# Shaping a minibinder for an SsgA family regulator

The target is an SsgA family sporulation/cell division regulator from Amycolatopsis magusensis: MNDAVHQHQFVSLSDADAPVLSRFSYSAAEPFAVSLSFQSGDGTWTDWTFARDLLIAGLAGPVGEGDVRIRPELARDEEFFAVEFESPGGYALVELLRIDVETFLEAASGVVPIGTEEAFFDVDALIDELTNV

The starting design is a helical minibinder of 92 residues: MRSREEILAEAARLMGLLYNAGARTEPHERILLRLARALARAFADEEGFEVDIERITDPESAREAYRALRERHPELFAAIDDPEARARFLRR

A model of the two together, with the target as the first chain:
Amino acid sequence: MNDAVHQHQFVSLSDADAPVLSRFSYSAAEPFAVSLSFQSGDGTWTDWTFARDLLIAGLAGPVGEGDVRIRPELARDEEFFAVEFESPGGYALVELLRIDVETFLEAASGVVPIGTEEAFFDVDALIDELTNV
Amino acid sequence: MRSREEILAEAARLMGLLYNAGARTEPHERILLRLARALARAFADEEGFEVDIERITDPESAREAYRALRERHPELFAAIDDPEARARFLRR
Repeated sequence: MNDAVHQHQFVSLSDADAPVLSRFSYSAAEPFAVSLSFQSGDGTWTDWTFARDLLIAGLAGPVGEGDVRIRPELARDEEFFAVEFESPGGYALVELLRIDVETFLEAASGVVPIGTEEAFFDVDALIDELTNV
Repeated sequence: MRSREEILAEAARLMGLLYNAGARTEPHERILLRLARALARAFADEEGFEVDIERITDPESAREAYRALRERHPELFAAIDDPEARARFLRR
């Protein structure tokens, strides 16, 4: 059993003419978060990190109130998610295939089962640090 | 050997992740509530910060506390990681 998973897929960016190489990443070291990365034209990666639970909830319908918003879409008999990333550092609108998201979340669940995140991240210790210093 | 600023940044990041997801499960709602109280206490001496910790008692009041904290420190409490903004906070 690995401590992390990575999944590469091509996605659609709203401002790009062709599919863009992307990578989902999940690690037991950060069990509440997922990363979605895009390879830019110069070969460097730009990363967006957001809640795993938000991605899971997005499978059931529109979610998100802030920096990351997800809505399901259907086009040409294919199921997609539109994911909007907005922060002081940048903006992106990405379309992801539902099957790619489901496959990644299944793999991530194999690393840290949903709802067991506290077994991999000691929230009590973090809060103790806040109160004892 | 973590500094106070590093501890605050990690806690704020986790709170932002849970808030952005809606914290819809009972365990996540409890974590959000605990973080909201601890972070509100940690910022209580900051001039102009007027969140009453005694009123942070449930998931909705925890969300209200998050919004107040984010308004004061948007680069720290963003749900999306911004390494440059975090580095500026840690250098304070």

The binder's first two helices lie across a target surface that includes Phe32, Phe50 and Asp53 and extends through Phe121, Leu126, Ile127 and Leu130, with acidic residues around it. In the starting model, the binder's fourth helix also reaches the target near Trp48 and Asp67.

All structures and binding outcomes here are computational predictions, and none comes from an assay. Each variant makes one replacement in the template, meaning the best design so far, and is compared with it.

## The loop after helix 4

The first variant, p.Asp82Ile, replaces a binder loop residue that only grazes the target's Gly89. Predicted affinity stays about the same, and the template is unchanged. Ile82 settles against the target's Trp48 and Ser87, while the binder's Ile80 loses its own contact with Ser87. The neighbours may simply be trading contacts.

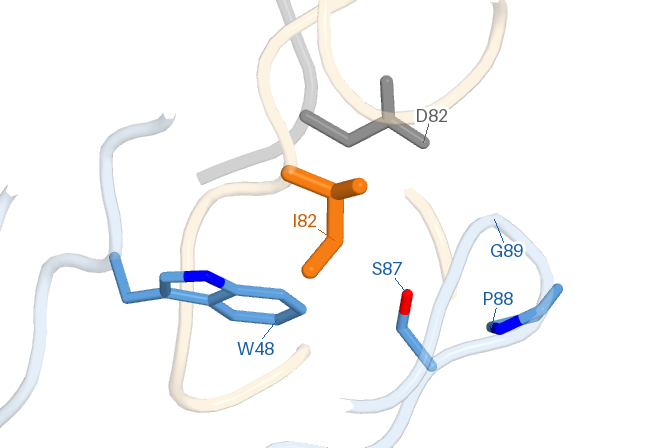
The p.Asp82Ile replacement near target Trp48, Ser87 and Gly89, with the old side chain gray, the new one orange and target residues blue. Here and below, any dashes link polar atoms that lie close in one sampled model; some don't hold up in repeat predictions, and the text doesn't count them.

## Along helices 1 and 2

In helix 1, p.Ile7Glu replaces a side chain that rests on the target's Glu129 and Leu130. The computed result is far weaker binding, and Ile7 stays. The variant has no reliable bound pose, so its contacts cannot be read. A likely reason for the loss is that glutamate removes a hydrophobic partner for Leu130 and brings a negative charge up to Glu129.

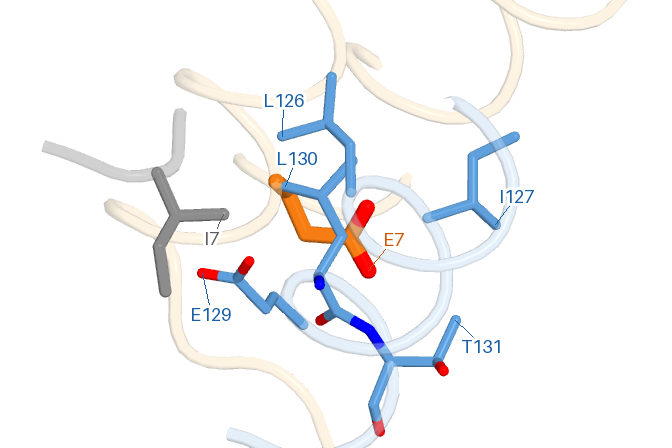
The p.Ile7Glu variant laid onto the template's pose, with target Leu126, Glu129 and Leu130.

Further along that helix, p.Asn20Thr changes a residue that brushes the target's Leu54 and its stretch from Gly64 to Val68. Introduced into the template, it produces essentially no net change in predicted binding and is not kept. Thr20 only skims the target's Ala51 and Leu54, and binder Ile80 again leaves Ser87. Both asparagine and threonine seem too short to engage this surface firmly.

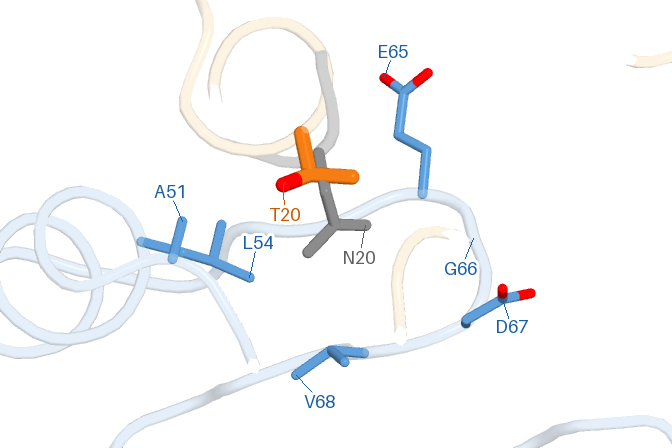
The p.Asn20Thr replacement beside target Ala51, Leu54, Asp67 and Val68.

In helix 2, p.Ala38Phe puts an aromatic ring where a methyl group meets the target's Leu130. With this replacement, modelled affinity falls steeply, and the template keeps alanine.

Phe38 touches the target's Ile127 as well as Leu130. Binder Leu14 gains target Val123, and binder Asn20 hydrogen-bonds to the backbone of target Val68. However, the binder's Ala11, Leu18 and Ala21 lose the target's Leu126, Phe32 and Asp53, respectively. The ring probably needs more room than it has and shifts helix 1 out of place.

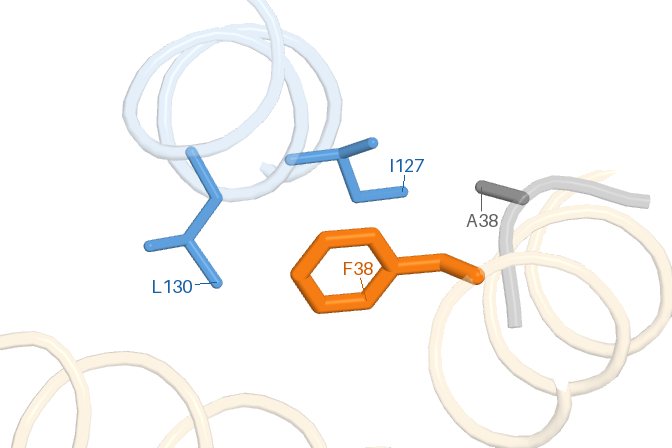
The p.Ala38Phe replacement next to target Ile127 and Leu130.

Back in helix 1, p.Asn20Gln adds a methylene group to the asparagine that lies loosely by the target's Leu54 and Val68. Predicted affinity improves over the template, and this variant takes its place.

Gln20 lies against the target's Phe50 and hydrogen-bonds to the backbone of Ala51. Elsewhere, binder His28 picks up target Phe32, while binder Ala79 stops resting on target Asp67. The extra length plausibly lets the amide reach a backbone partner that asparagine misses, while the side chain's carbons cover a hydrophobic surface.

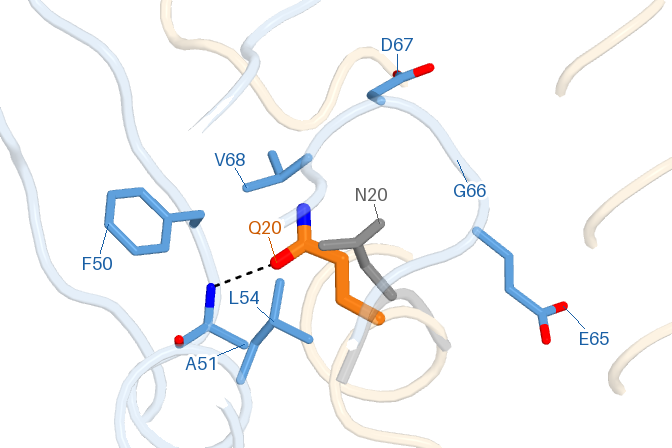
The p.Asn20Gln replacement among target Phe50, Ala51, Leu54 and Val68.

## Around the contact surface

The replacement p.Glu47Pro falls in a binder loop, where glutamate has no lasting contact with the target. Predicted affinity for the variant is about the same, so it is not carried forward. Pro47 makes no steady contact either. Proline restricts the backbone, but this loop apparently accepts it.

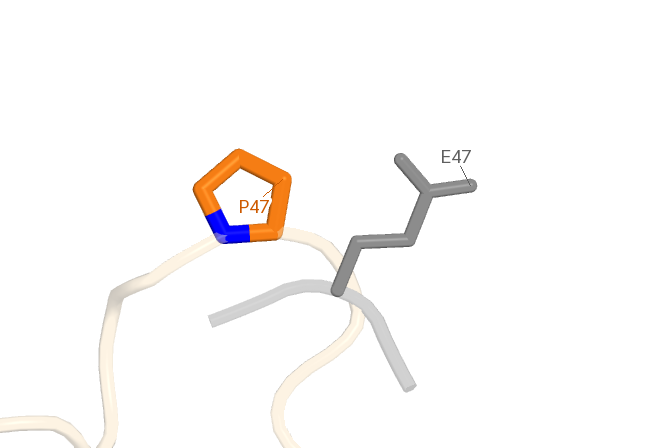
The p.Glu47Pro replacement, with no target residue close enough to draw.

Next, p.Ala9Leu enlarges a helix 1 residue that also makes no steady target contact. The calculation gives tighter binding, and the variant becomes the template, now carrying Leu9 and Gln20.

Leu9 itself stays clear of the target. The binder's Ile31 gains target Phe32 and its Leu35 gains target Leu126, while its Ala11 loses Leu126. Leucine may adjust how the binder's helices sit together, though the contacts do not establish a cause.

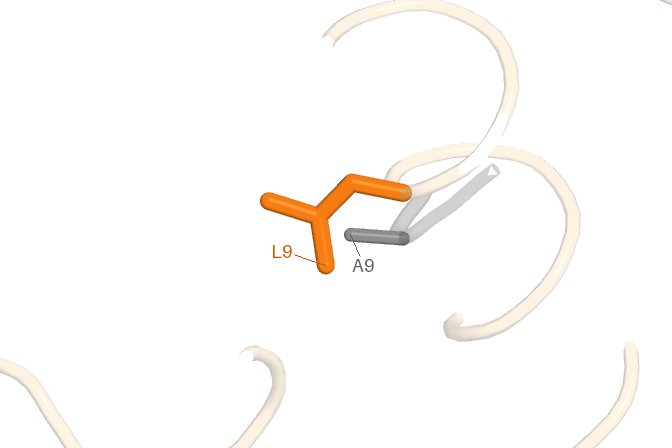
The p.Ala9Leu replacement, with no target residue near enough to be shown.

## Facing the target's Leu126 to Leu130

The variant p.Ala11Pro replaces a helix 1 alanine that sits on the target's Leu130. Introduced into the template, it produces a loss in predicted binding and is dropped. Pro11 touches both Leu126 and Leu130, and binder Leu39 also reaches Leu130, but binder Leu35 loses Leu126. Proline lacks the backbone NH that a helix uses for hydrogen bonding, so strain in helix 1 may outweigh the added contacts.

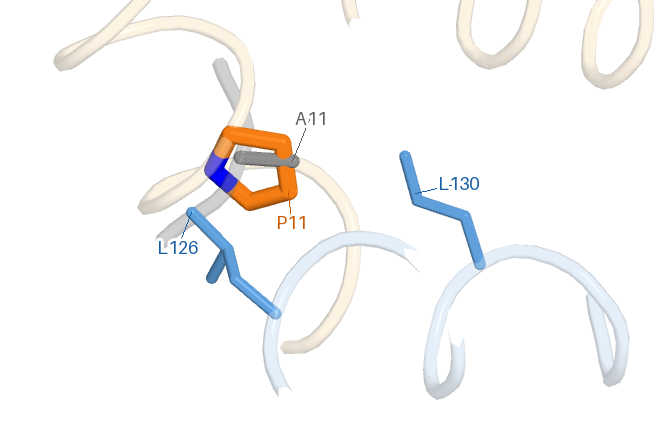
The p.Ala11Pro replacement facing target Leu126 and Leu130.

On helix 2, p.Leu35Arg replaces the leucine nestled against the target's Leu126 and Ile127. With arginine here, predicted affinity falls sharply, and Leu35 stays. The modelling finds no trustworthy pose for the complex. Although the target's acidic Asp124 is nearby, this position faces hydrophobic side chains, and burying a charge among them is probably costly.

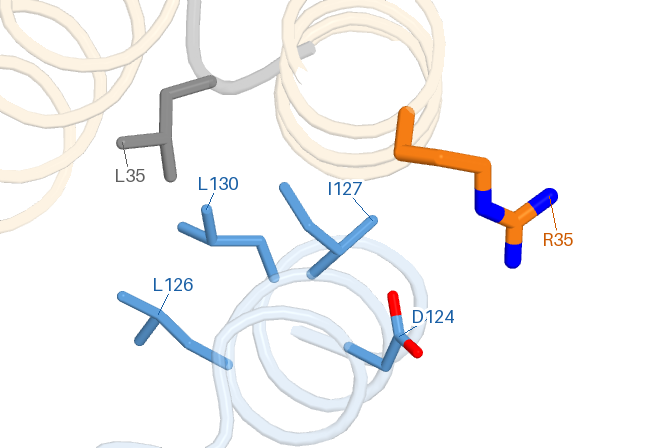
The p.Leu35Arg variant laid onto the template's pose, with target Asp124, Leu126, Ile127 and Leu130.

## The end of helix 1, and helix 4

The replacement p.Gln20Asp removes the glutamine that contacts the target's Phe50, Leu54 and Val68 and hydrogen-bonds to the Ala51 backbone. Computed affinity is diminished versus the template, which keeps Gln20. Asp20 makes only glancing contact with the target's Leu54 and Gly64 to Asp67, and the hydrogen bond is gone. Like asparagine and threonine, it probably lacks the reach, and its charge may be unwelcome near the target's Glu65 and Asp67.

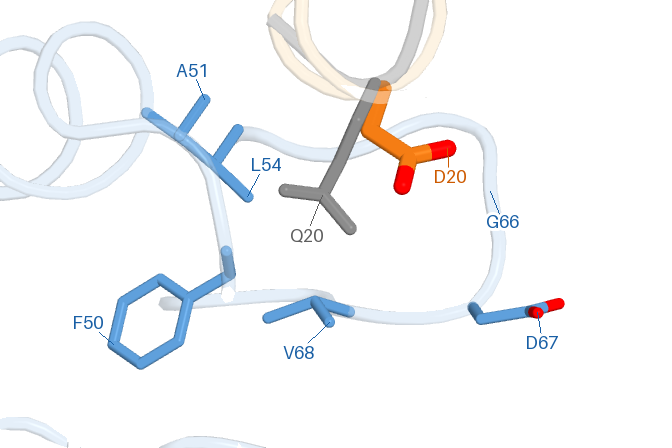
The p.Gln20Asp replacement near target Phe50, Ala51, Leu54 and Asp67.

In helix 4, p.Ile80Leu changes a residue that lay against the target's Trp48 and nearby residues in the starting design but has no steady contact in the current template. Predicted affinity stays about the same, and Ile80 remains. Leu80 does not engage the target either, so there is likely little for the change in shape to affect.

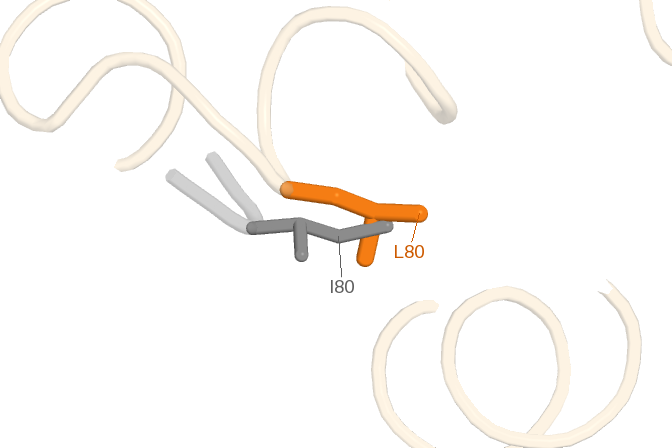
The p.Ile80Leu replacement, with no target residue close enough to appear.

Beside the binder's Gln20, p.Ala21Val enlarges a residue that rests on the target's Asp53. Computed binding is essentially unaltered, and the template stands. Val21 adds contact with the target's Leu54, but Gln20 loses Leu54 and Val68, and binder Ile31 loses target Phe32. The gain and the losses appear to cancel.

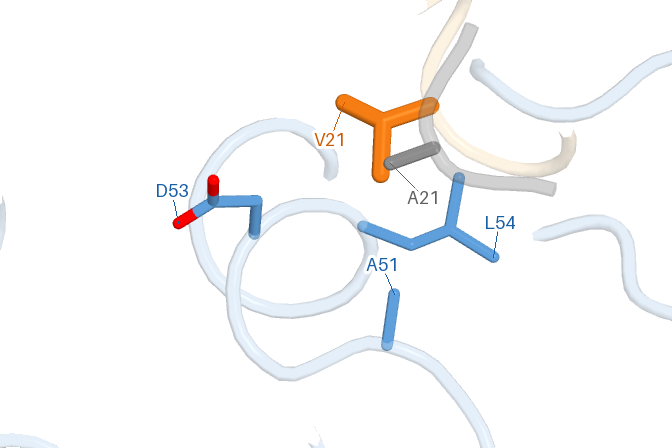
The p.Ala21Val replacement beside target Ala51, Asp53 and Leu54.

## The two ends of helix 1

Near the start of the helix, p.Arg4Leu replaces an arginine that leans on the target's terminal Val133. Introduced into the template, it produces a loss in modelled binding and is set aside.

Leu4 still touches Val133, and binder Ala11 regains target Leu126. However, the binder's Ile7, Arg24 and Leu35 lose the target's Val133, Ala57 and Leu126, respectively. Arginine's positive charge may suit this acidic region, although Arg4 shows no salt bridge to support that idea.

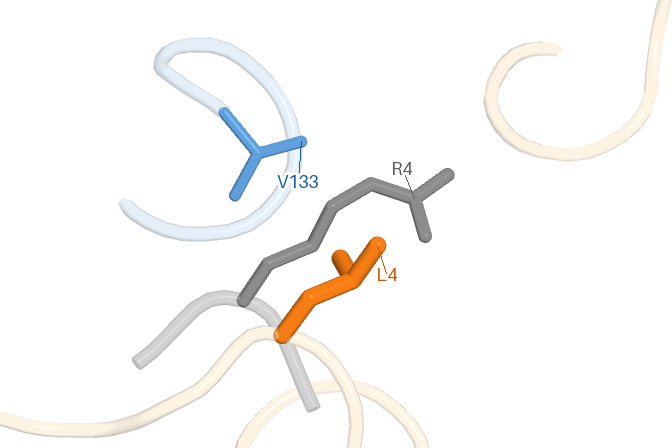
The p.Arg4Leu replacement next to target Val133.

At the other end, p.Gln20Phe puts a ring in place of the glutamine that spans the target's Phe50, Leu54 and Val68 and bonds to Ala51. With phenylalanine, predicted affinity falls, so Gln20 is retained.

Phe20 rests on the target's Gly66 instead. Binder Leu17 loses target Phe32, and binder Arg24 loses target Ala57. The ring cannot supply the hydrogen bond and seems too bulky to follow glutamine's path. Taken together, the variants here suggest a need for a long, slim side chain with a polar tip.

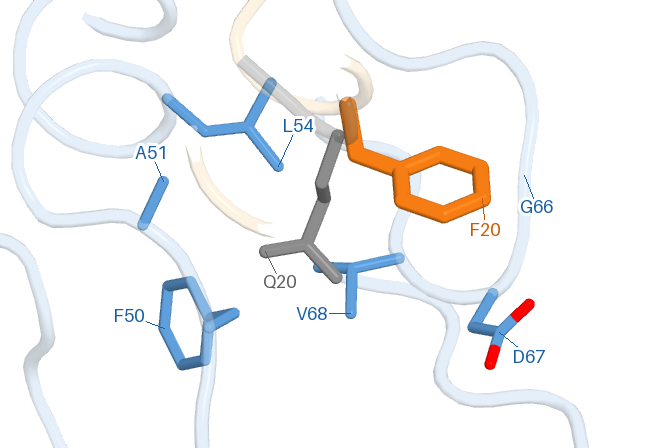
The p.Gln20Phe replacement near target Phe50, Ala51, Gly66 and Val68.

The replacement p.Ile7Val trims a carbon from the side chain touching the target's Glu129, Leu130 and Val133. Predicted affinity is lower than the template's, and isoleucine stays.

Val7 keeps the same partners. The binder's Leu8 gains target Leu130 and its Ile80 regains target Trp48, but its Arg24 and Leu35 lose target Ala57 and Leu126. Valine probably fills the space less well. Its milder penalty than glutamate's fits a position where hydrophobic character matters most and size also counts.

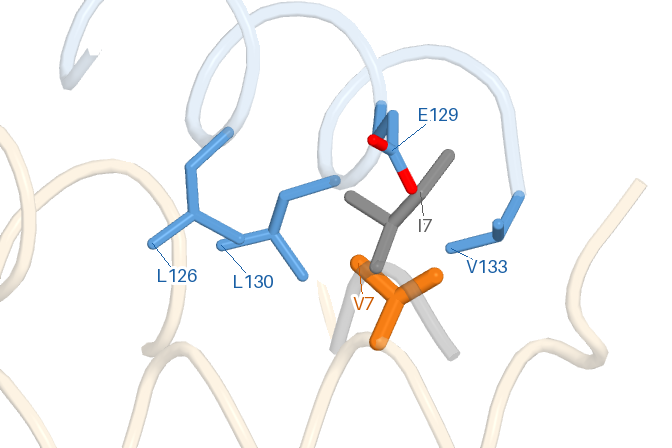
The p.Ile7Val replacement against target Glu129, Leu130 and Val133.

Next door, p.Leu8Ala shortens a residue that only brushes the target's Leu130. Predicted affinity for the variant goes down, and Leu8 is kept. Ala8 still brushes Leu130, but the binder's Ile7, Arg24 and Ile31 lose the target's Val133, Ala57 and Phe32, respectively. Leu8's slight direct contact hardly explains this, so it may help hold the binder's helices in position.

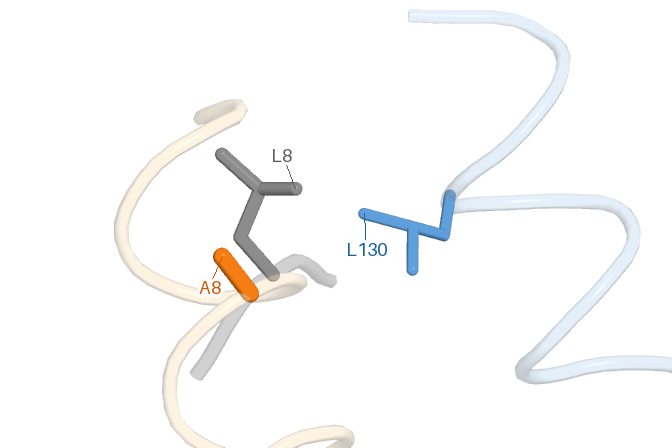
The p.Leu8Ala replacement near target Leu130.

## What this target wants from a binder

The best design carries p.Ala9Leu and p.Asn20Gln. It is predicted to bind better than the starting design, with a confidently modelled interface: MRSREEILLEAARLMGLLYQAGARTEPHERILLRLARALARAFADEEGFEVDIERITDPESAREAYRALRERHPELFAAIDDPEARARFLRR

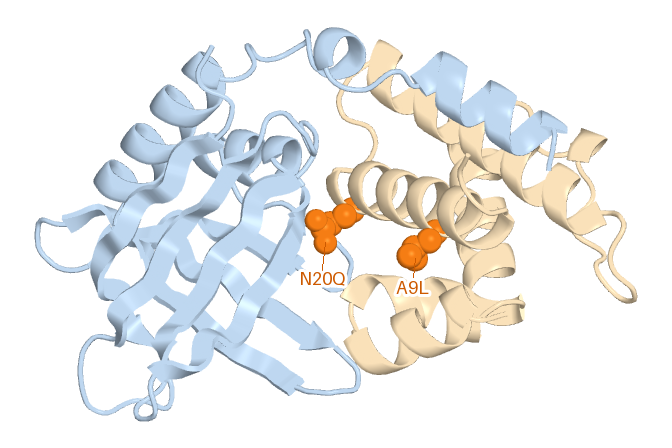
The final complex, with the target pale blue, the binder pale orange and the side chains that differ from the start as orange spheres.

The predictions favor a hydrophobic face built from helices 1 and 2. The binder's Ile7 and Leu35 meet the target's patch from Leu126 to Leu130, with small alanines at positions 11 and 38 alongside. The binder's Leu14, Leu17, Leu18 and Ile31 gather around target Phe32, although no variant tests them.

At binder position 20, the models prefer glutamine, which reaches the target's Ala51 backbone and covers Phe50. They also favor keeping Arg4, Leu8 and Leu9, probably for indirect reasons. Around the rim, the binder's Arg2, Arg13, Arg30 and Arg34 pair with the target's Glu129, Glu30, Glu118 and Asp124, respectively, and binder His28 hydrogen-bonds to target Asp53. These pairings are also untested.

The predictions argue most strongly against glutamate at binder position 7, arginine at 35 and a bulky ring at 38. They also disfavor proline within helix 1, a smaller side chain at 7 or 8, and aspartate or phenylalanine at 20. The replacements tried at 21, 47, 80 and 82 make little computed difference, even where they add a contact.